L-asparaginase 1 minibinder: notes on the interface, residue by residue

The target is L-asparaginase 1, an enzyme that converts asparagine to aspartate; the chain shown may be only one domain of it.

Target sequence: MMVDSLEMTDEDRELIVHQCNNADEDKIVITHGTDTMSETAAILAKKVKGKTVVLTGAMIPIKFGSSDGLFNLGSALAFAQTLPPGVYVAMNGRYFNALNVRKNKQTGMFEEIN

The site combines a helix (E11 to C20), a neighboring strand (K27 to T31), a second helix (L73 to Q81) and the loops around E25 and I60 to K63. Greasy side chains such as L15, I28 and L77 sit close to the acids E11, D12 and E25. The binder is an 89-residue minibinder.

Starting design: NEEEDNLEYNLLIIFKIGGIKVITFMSLRAADTSVLDFLKSQGFVLKSIVDDKTVNSVSVIKVNEKGEEVDLAMLKKDYEIFKKVLARQ

A model of the two together, with the target as the first chain:
Amino acid sequence: MMVDSLEMTDEDRELIVHQCNNADEDKIVITHGTDTMSETAAILAKKVKGKTVVLTGAMIPIKFGSSDGLFNLGSALAFAQTLPPGVYVAMNGRYFNALNVRKNKQTGMFEEIN
Amino acid sequence: NEEEDNLEYNLLIIFKIGGIKVITFMSLRAADTSVLDFLKSQGFVLKSIVDDKTVNSVSVIKVNEKGEEVDLAMLKKDYEIFKKVLARQ
Repeated sequence: MMVDSLEMTDEDRELIVHQCNNADEDKIVITHGTDTMSETAAILAKKVKGKTVVLTGAMIPIKFGSSDGLFNLGSALAFAQTLPPGVYVAMNGRYFNALNVRKNKQTGMFEEIN
Repeated sequence: NEEEDNLEYNLLIIFKIGGIKVITFMSLRAADTSVLDFLKSQGFVLKSIVDDKTVNSVSVIKVNEKGEEVDLAMLKKDYEIFKKVLARQ
């Protein structure tokens, strides 16, 4: 079993920052477990400049036959092509600024903080 | 080595779709090599290893025979890679 946030540290997130900053591409999609996605998004928003970075993932594991993961990936790719430089979370057809998003632990849905 | 079997490592899977860099991040147990072995069979190669007291990560990237990063065409085979990767999120 893979657990998104049990062992993930700020040093682990810096590896993602490094990959973003060293990429030649100015448009980047990150697929990430949803429980700590907002934490990673916030760090990227502070440390990655001049690129469009969109984080996404799946709420429903694909093994159940109706995973939202591929839907979210498709949306994230489209948002990455169209949104201005910045860091975003794309889930369930919506996008959010990385510094104004959280996963509601009771509903499992992503929502704006403000 | 039972302690090592319980350790986790991070896997960063790096590929490109339509000119967009895609980075998939997942945590795996050290004993679970199934995802990495599958990716190697699909043309992913080791890009870097970070293994110190605070970080345990492997990154892999999909390349052609010249070692150049490949842009996936989202053919059926590439789609199956995606499904397996997303299933591990």

In the starting model, the binder's strand 2 runs beside the target strand, joined to it backbone to backbone, while strand 1, helix 3 and a loop add side-chain contacts. All structures and binding effects described here are computer predictions, not laboratory measurements. Each candidate was built from the incumbent, the best design so far, and replaced it only if predicted to be better.

The first candidate carried I23→K + L28→F + V55→Q. I23, midway along the binder's strand 2, packed on the target's Q19 and I28 and paired through its backbone with V29 and T31. V55, in a loop, packed on E11 and L15, while L28 had no steady contact. Predicted binding was much weaker. The model gave no dependable placement of the binder, so the new contacts can't be read. A charged lysine probably suits the greasy surface of I28 poorly, but the three replacements can't be separated.

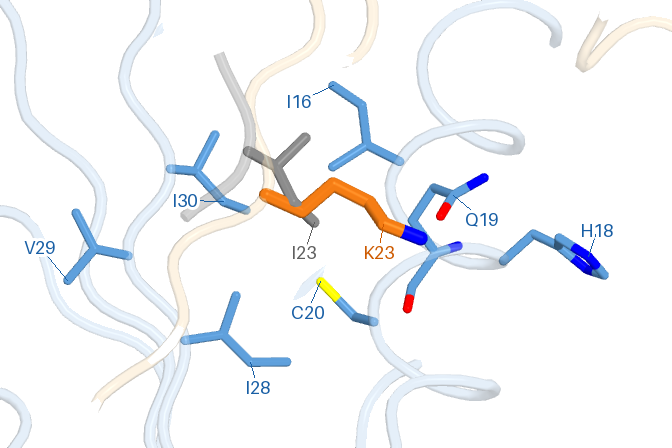
Close-up of I23→K laid onto the earlier design's pose, with the old side chain gray, the new one orange and target residues including Q19, I28 and V29 blue. The close-ups each come from a single predicted structure, whose polar contacts are dashed; the discussion ignores those that don't recur across predictions.

The next candidate combined G19→A + F82→K. G19, in the loop between strands 1 and 2, only grazed the target's E25; F82, on helix 3, packed on L70 and L73. The modelled interface deteriorated badly. The binder shifted, K82 found no steady partner, and the binder's K21 exchanged its salt bridge with E25 for hydrogen bonds to Q19. Lysine is likely a poor stand-in for an aromatic ring facing leucines, though G19→A may share the blame.

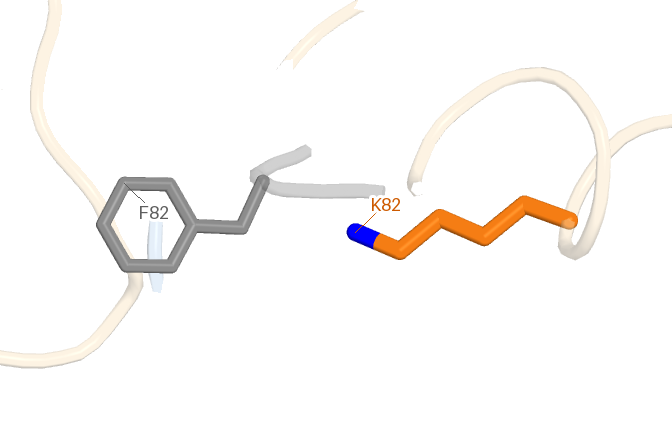
Close-up of F82→K, with the old binder laid onto the new pose; no target residue is close enough to be drawn.

I23→R + F82→Y returned to two of these positions. In the incumbent, I23 still lay against Q19 and I28, and F82 against L70 and L73. The pair was computed to be highly unfavorable, again without a trustworthy pose. Arginine, like lysine, would bring charge to a greasy spot, which may explain part of the loss; the share due to tyrosine is unknown.

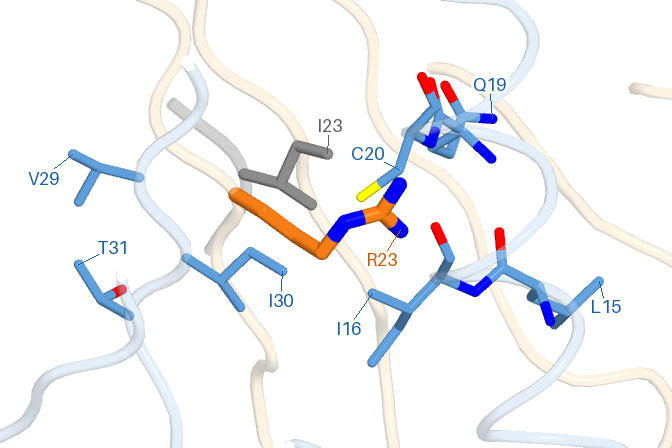
Close-up of I23→R laid onto the earlier design's pose, with target residues including L15, Q19, V29 and T31.

Another candidate carried I14→Q + K16→E + I20→F. On strand 1, I14 packed on the target's Q19 and K16 formed a salt bridge with E25. I20, at the start of strand 2, covered K27, I28, V29, L77, A80 and Q81. Predicted affinity fell steeply, and no reliable arrangement emerged. A glutamate at 16 would probably repel E25, but all three positions had been in contact and any could have contributed.

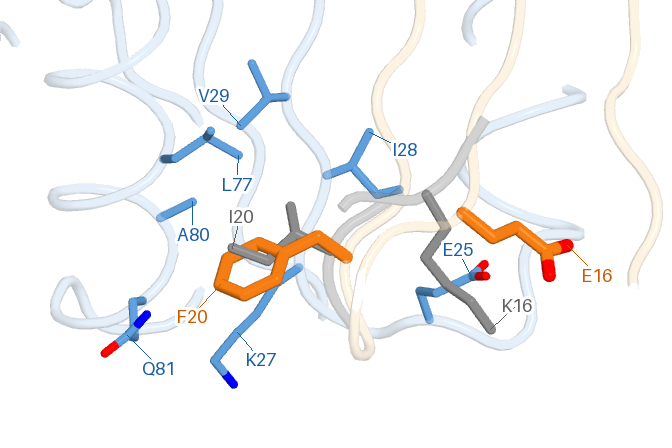
Close-up of I20→F and K16→E, with target residues including E25, K27, I28 and L77.

N10→H + L28→I + K47→M came next. N10, on strand 1, hydrogen-bonded to the target's D12; K47, on strand 3, did the same with Q19; L28 touched nothing steadily. The candidate came out level with the incumbent in the prediction, so the incumbent stayed. H10 kept the bond to D12 and also packed on it, while M47 only grazed Q19. The binder's S57 gained a hydrogen bond to D12, but V55 left E11 and L15. These gains and losses may roughly have cancelled.

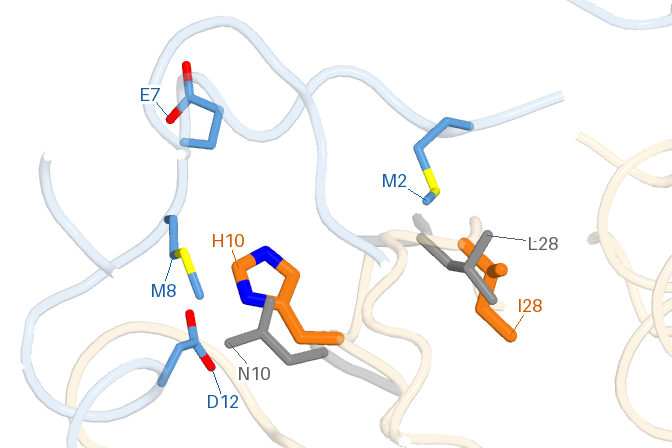
Close-up of N10→H and L28→I, with target residues M2, E7, M8 and D12.

K21→R + A87→W followed. K21, on strand 2, packed on the target's A23, E25 and I28, formed a salt bridge with E25, and paired through its backbone with K27 and V29. A87, on helix 3, packed on I62. Predicted binding was clearly stronger, and both replacements were carried forward. R21 kept the salt bridge and backbone pairing but left A23; W87 reached I62, G69 and L73. N10 and S57 now packed on L15, although K16 lost its salt bridge. The larger aromatic surface of tryptophan probably helped, but the gain belongs to the pair.

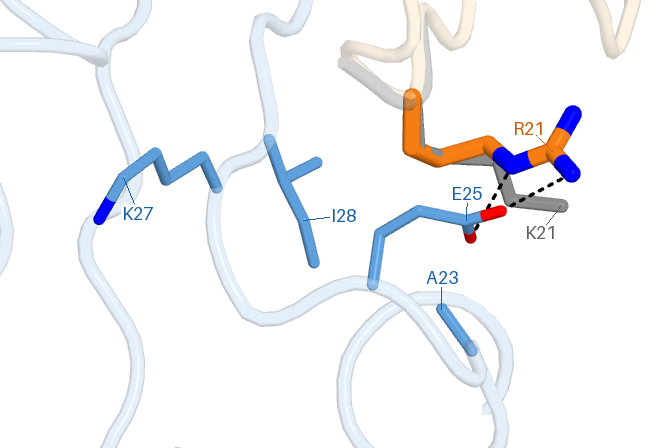
Close-up of K21→R, with target residues A23, E25, K27 and I28.

On the new incumbent, I20→S + R21→K was tried, restoring the original lysine. I20 packed on the target's K27, I28, L77 and Q81; R21 held E25 and lay on I28. The candidate fell far behind in the prediction. K21 kept its salt bridge and regained A23, but S20 kept only K27 and a hydrogen bond to Q81. N10, L12 and S57 all left L15. Small, polar serine probably covers too little of the greasy surface, though the lysine can't be excluded as a cause.

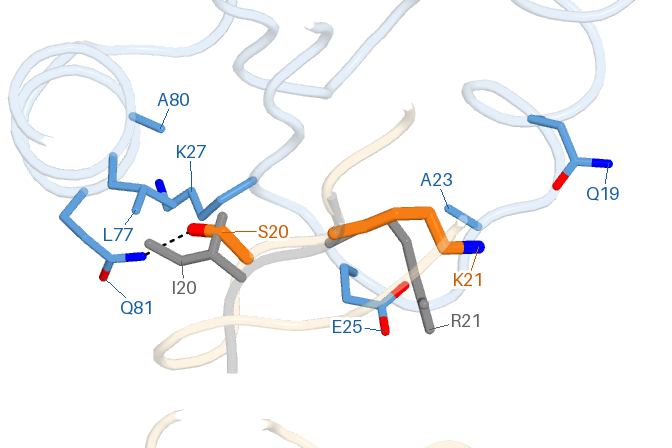
Close-up of R21→K and I20→S, with target residues including E25, K27, L77 and Q81.

V22→A + F25→Y changed two more strand 2 residues. V22 packed on the target's V29; F25 packed on M8 and I16 and paired through its backbone with T31. The modelled interface deteriorated, by a plain margin. Y25 kept every one of those contacts, whereas A22 only just reached V29 and S57 left L15. The smaller alanine may have given up useful greasy surface, but the pair doesn't isolate it.

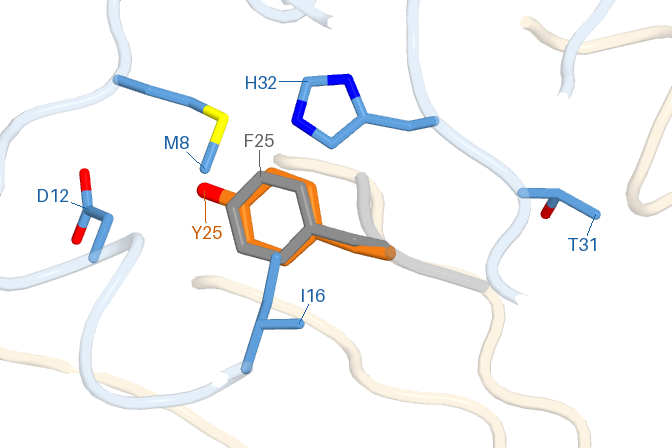
Close-up of F25→Y, with target residues including M8, D12, I16 and T31.

L12→I + R21→T was next. L12, on strand 1, packed on the target's L15 and Q19; R21 still had its salt bridge with E25. Predicted affinity dropped sharply. I12 kept both partners. T21 made a hydrogen bond to E25 but lost I28 and the backbone pairing with K27. N10 and S57 also left L15. Uncharged threonine can't replace a salt bridge, which is the likelier reason, although K16 did form one with E25 here.

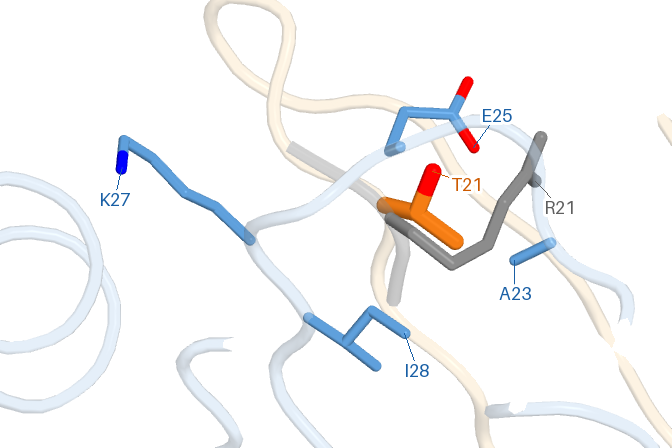
Close-up of R21→T, with target residues A23, E25, K27 and I28.

L12→V + V22→A + S57→Y altered three contact residues: L12 on the target's L15 and Q19, V22 on V29, and S57, on strand 4, on L15. It was computed to be strongly unfavorable. Y57 packed on E11 and D12 and hydrogen-bonded to D12, but V12 lost Q19, A22 barely met V29, and N10 and V55 came away from L15 as the binder shifted. The smaller side chains at 12 and 22 may have cost more than the tyrosine returned.

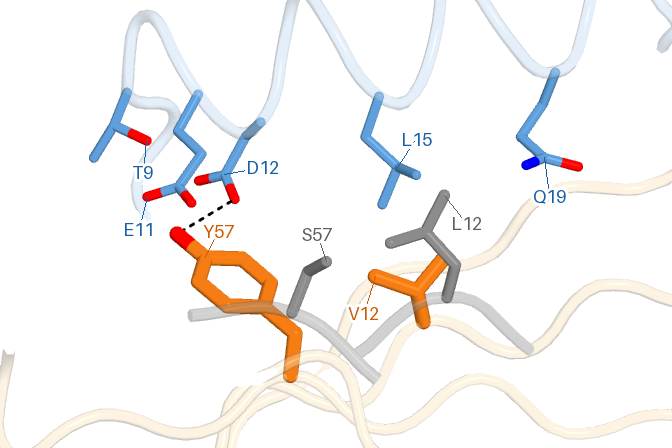
Close-up of S57→Y and L12→V, with target residues including E11, D12, L15 and Q19.

K16→P + R21→Y + F25→W followed. K16 only brushed the target's E25, R21 formed the salt bridge there, and F25 packed on M8 and I16. The candidate landed far behind the incumbent in the prediction, with no pose firm enough to interpret. Tyrosine has no positive charge to offer E25, a plausible part of the loss, but the other two replacements remain equally open.

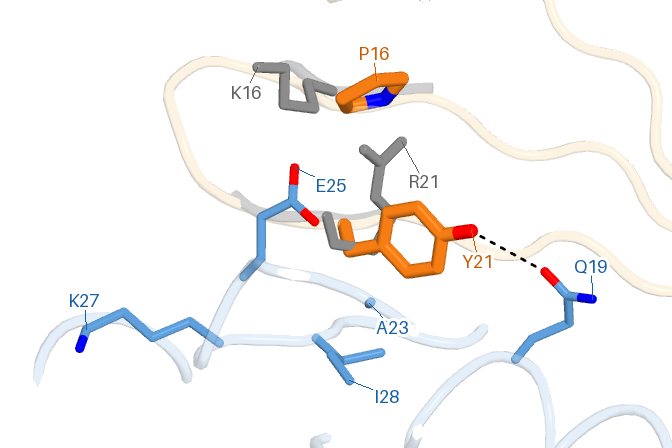
Close-up of R21→Y and K16→P, with target residues including E25, K27 and I28.

F25→T + F82→V + L86→P spanned strand 2 and helix 3. F25 packed on the target's M8 and I16, F82 on L73, and L86 merely grazed M2. Predicted binding was weaker, plainly though not drastically. T25 lost M8 but gained a side-chain hydrogen bond to the backbone of T31. V82 scarcely met L73, P86 met nothing, and N10, V55 and S57 left L15. Reduced greasy surface is a reasonable explanation, spread over several positions.

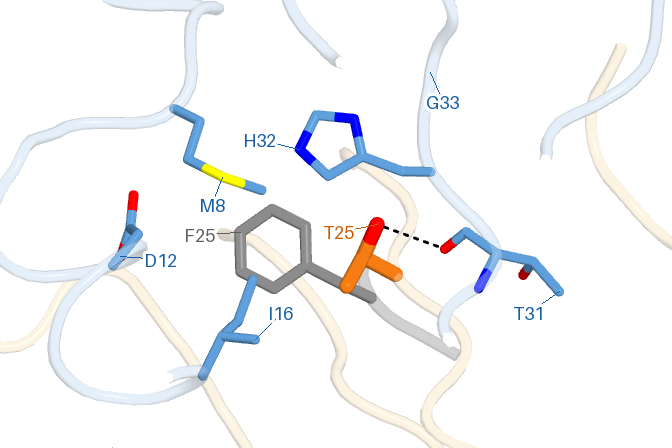
Close-up of F25→T, with target residues including M8, I16 and T31.

I23→W + M74→E tested a large aromatic on strand 2. I23 packed on the target's Q19 and paired with V29 and T31; M74, on strand 5, only skimmed L70. The modelled interface worsened greatly. W23 kept the backbone pairing and touched Q19, C20, A23, I28 and I30, yet the pose moved, N10 and L12 left L15, and V55 left E11. The bulk of tryptophan may have pushed neighboring contacts away; the effect of E74, which had no steady partner, is unclear.

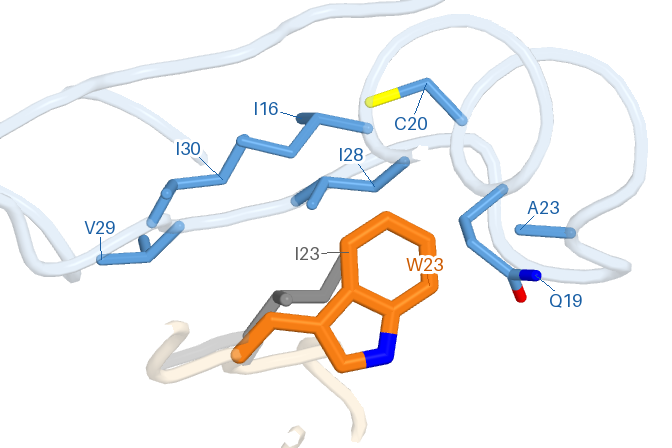
Close-up of I23→W, with target residues including Q19, C20, I28 and I30.

K16→I + V55→K changed residues near acids. K16 hovered at the edge of the target's E25, and V55 packed on E11 and L15. Predicted affinity fell by a plain amount. K55 gained a salt bridge with D12 and I16 packed on E25, but N10, V55 and S57 no longer packed on L15. An isoleucine offers no charge to E25, which may have mattered, and the new salt bridge didn't make up the difference.

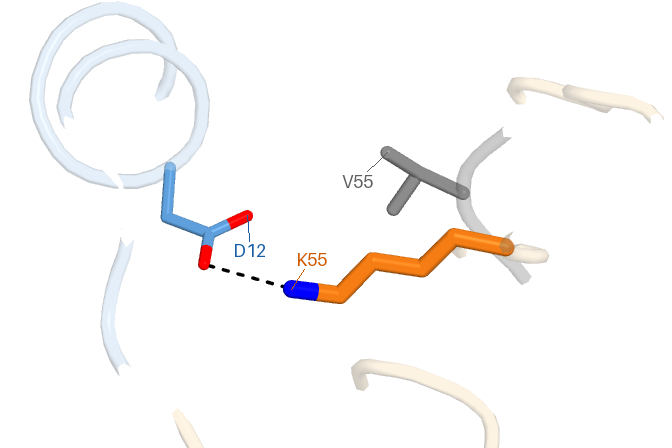
Close-up of V55→K, with the old binder laid onto the new pose and target residue D12 drawn.

I20→M + R21→L + I49→M replaced two strand 2 contacts and a strand 3 residue with no steady contact. I20 packed on the target's K27, I28, L77 and Q81; R21 bridged to E25. This was predicted to bind far more weakly. M20 lost I28, L21 kept its packing and backbone pairing but not the salt bridge, and M49 gained Q19. Elsewhere I17 left L77 and I23 left Q19. Leucine's lack of charge probably hurt beside E25, but its share can't be measured.

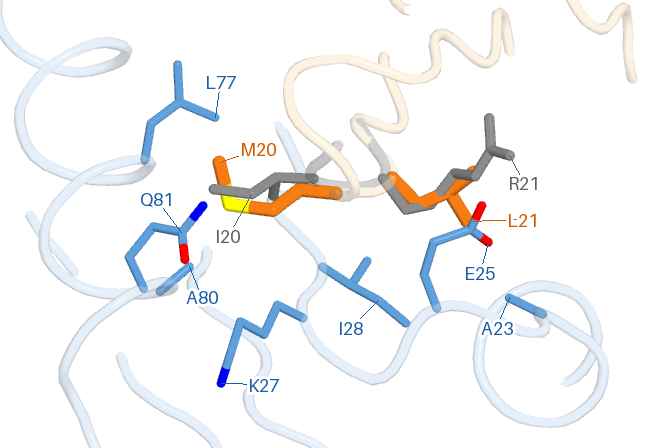
Close-up of R21→L and I20→M, with target residues including E25, K27, I28 and L77.

I17→L + F25→P + L86→V followed. I17, on strand 1, packed on the target's L77; F25 covered M8 and I16 and paired with T31; L86 just touched M2. The prediction showed essentially no change, so the incumbent stayed. L17 kept L77. P25 lost the backbone bond but packed on V3, M8 and I16, and V86 gained T31. This extra packing may have offset the lost bond and the loss of L15 by N10 and S57.

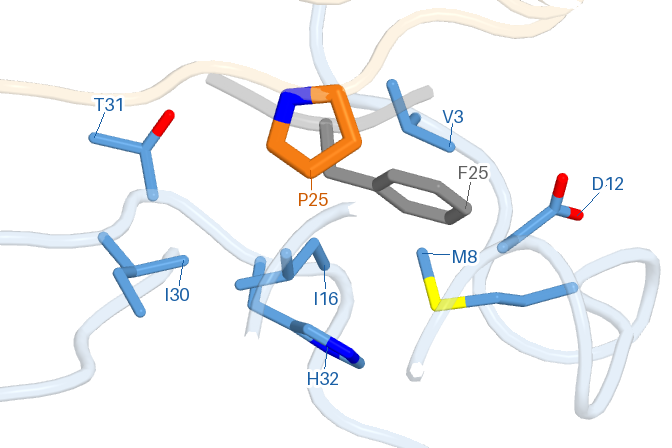
Close-up of F25→P, with target residues including V3, M8, I16 and T31.

K16→R + R21→Y + V55→L came next. K16 grazed the target's E25, R21 bridged to it, and V55 packed on E11 and L15. The candidate came out plainly behind in the prediction. R16 took up the salt bridge and Y21 kept its backbone pairing, packing on A23, E25 and I28. But L55 barely reached D12, L12 left L15, and F25 lost its backbone bond to T31. The lost packing around L15 is a likely factor, not a proven one.

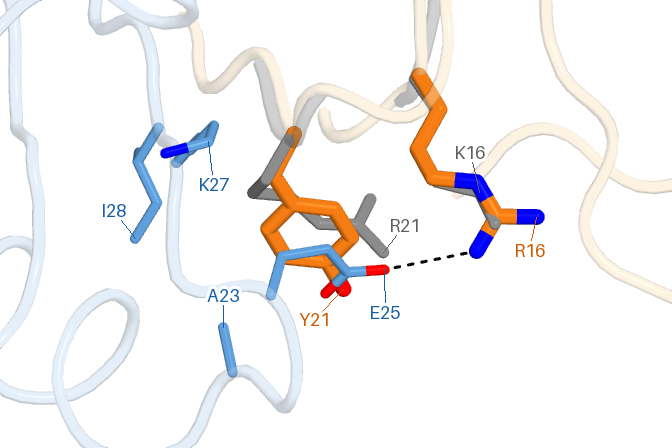
Close-up of R21→Y and K16→R, with target residues A23, E25, K27 and I28.

I13→M + V50→T + A73→V altered residues on strands 1, 3 and 5, none of which had steady contact with the target. Predicted binding was much stronger, and all three replacements were carried forward. V73 packed on L15 and Q19, M13 just reached I62, and T50 still touched nothing. The binder also shifted: L12 met I16, I14 met Q19 and K16 packed on E25, while N10 left L15, I23 left Q19 and F25 left I16. Valine's added greasy surface beside L15 is the likeliest contributor, but nothing isolates it.

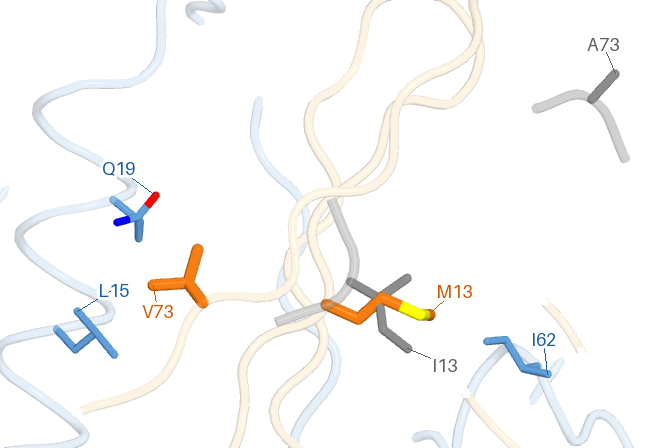
Close-up of A73→V and I13→M, with the old binder laid onto the new pose and target residues L15, Q19 and I62.

On this incumbent, I23→W + S27→T was tried. I23 now packed on the target's I28 and kept its pairing with V29 and T31; S27, also on strand 2, barely met S5. The combination was computed to be very unfavorable. W23 touched I16, Q19, C20, I28 and I30 and added a backbone bond to T31, and T27 packed on V3. Even so, L12 left L15, I14 left Q19 and I20 left I28. Crowding by the large ring is again a fair inference.

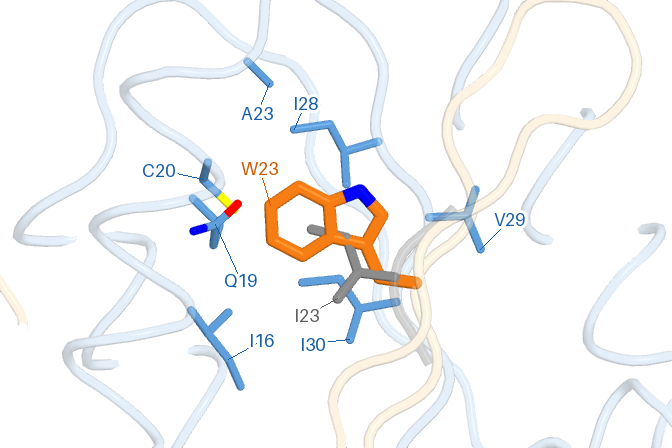
Close-up of I23→W, with target residues including I16, Q19, I28 and I30.

The best design overall is therefore the candidate with I13→M + V50→T + A73→V, built on K21→R + A87→W. Its predicted binding is much stronger than that of the starting design.

Final design: NEEEDNLEYNLLMIFKIGGIRVITFMSLRAADTSVLDFLKSQGFVLKSITDDKTVNSVSVIKVNEKGEEVDLVMLKKDYEIFKKVLWRQ

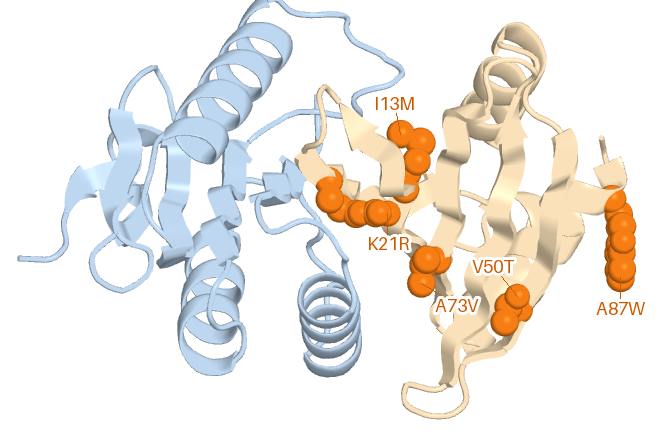
The whole final complex, with the target pale blue, the binder pale orange and the side chains that differ from the start shown as orange spheres.

What this target wants from a binder, as far as the predictions go, is a strand paired with K27 to T31, greasy side chains on either side of it, and positive charge at E25. At 23 they favor isoleucine: lysine, arginine and tryptophan all appeared in candidates that fell far behind, though never alone. At 20, isoleucine spans I28 and L77, and candidates with serine, methionine or phenylalanine did much worse. Position 21 wants a basic residue that can bridge to E25; threonine, tyrosine and leucine all came with losses. Arginine is carried in the best design, but lysine was never compared with it alone. K16 supports the same acid, and glutamate there is best avoided.

Around L15, the predictions favor compact greasy residues: leucine at 12, valine at 55 and, most promisingly, valine at 73. Tryptophan at 87 arrived with a gain, yet it isn't among the clear contacts of the final model, so its role is uncertain. Position 25 looks more forgiving, since a candidate with proline there held level. So does 10, where histidine kept the bond to D12. The main things to avoid are charge or excess bulk at 23, loss of the basic residue at 21, and trading packing near L15 for a single new polar contact. Because replacements were always tried together, each of these remains a lead to test singly, not a settled rule.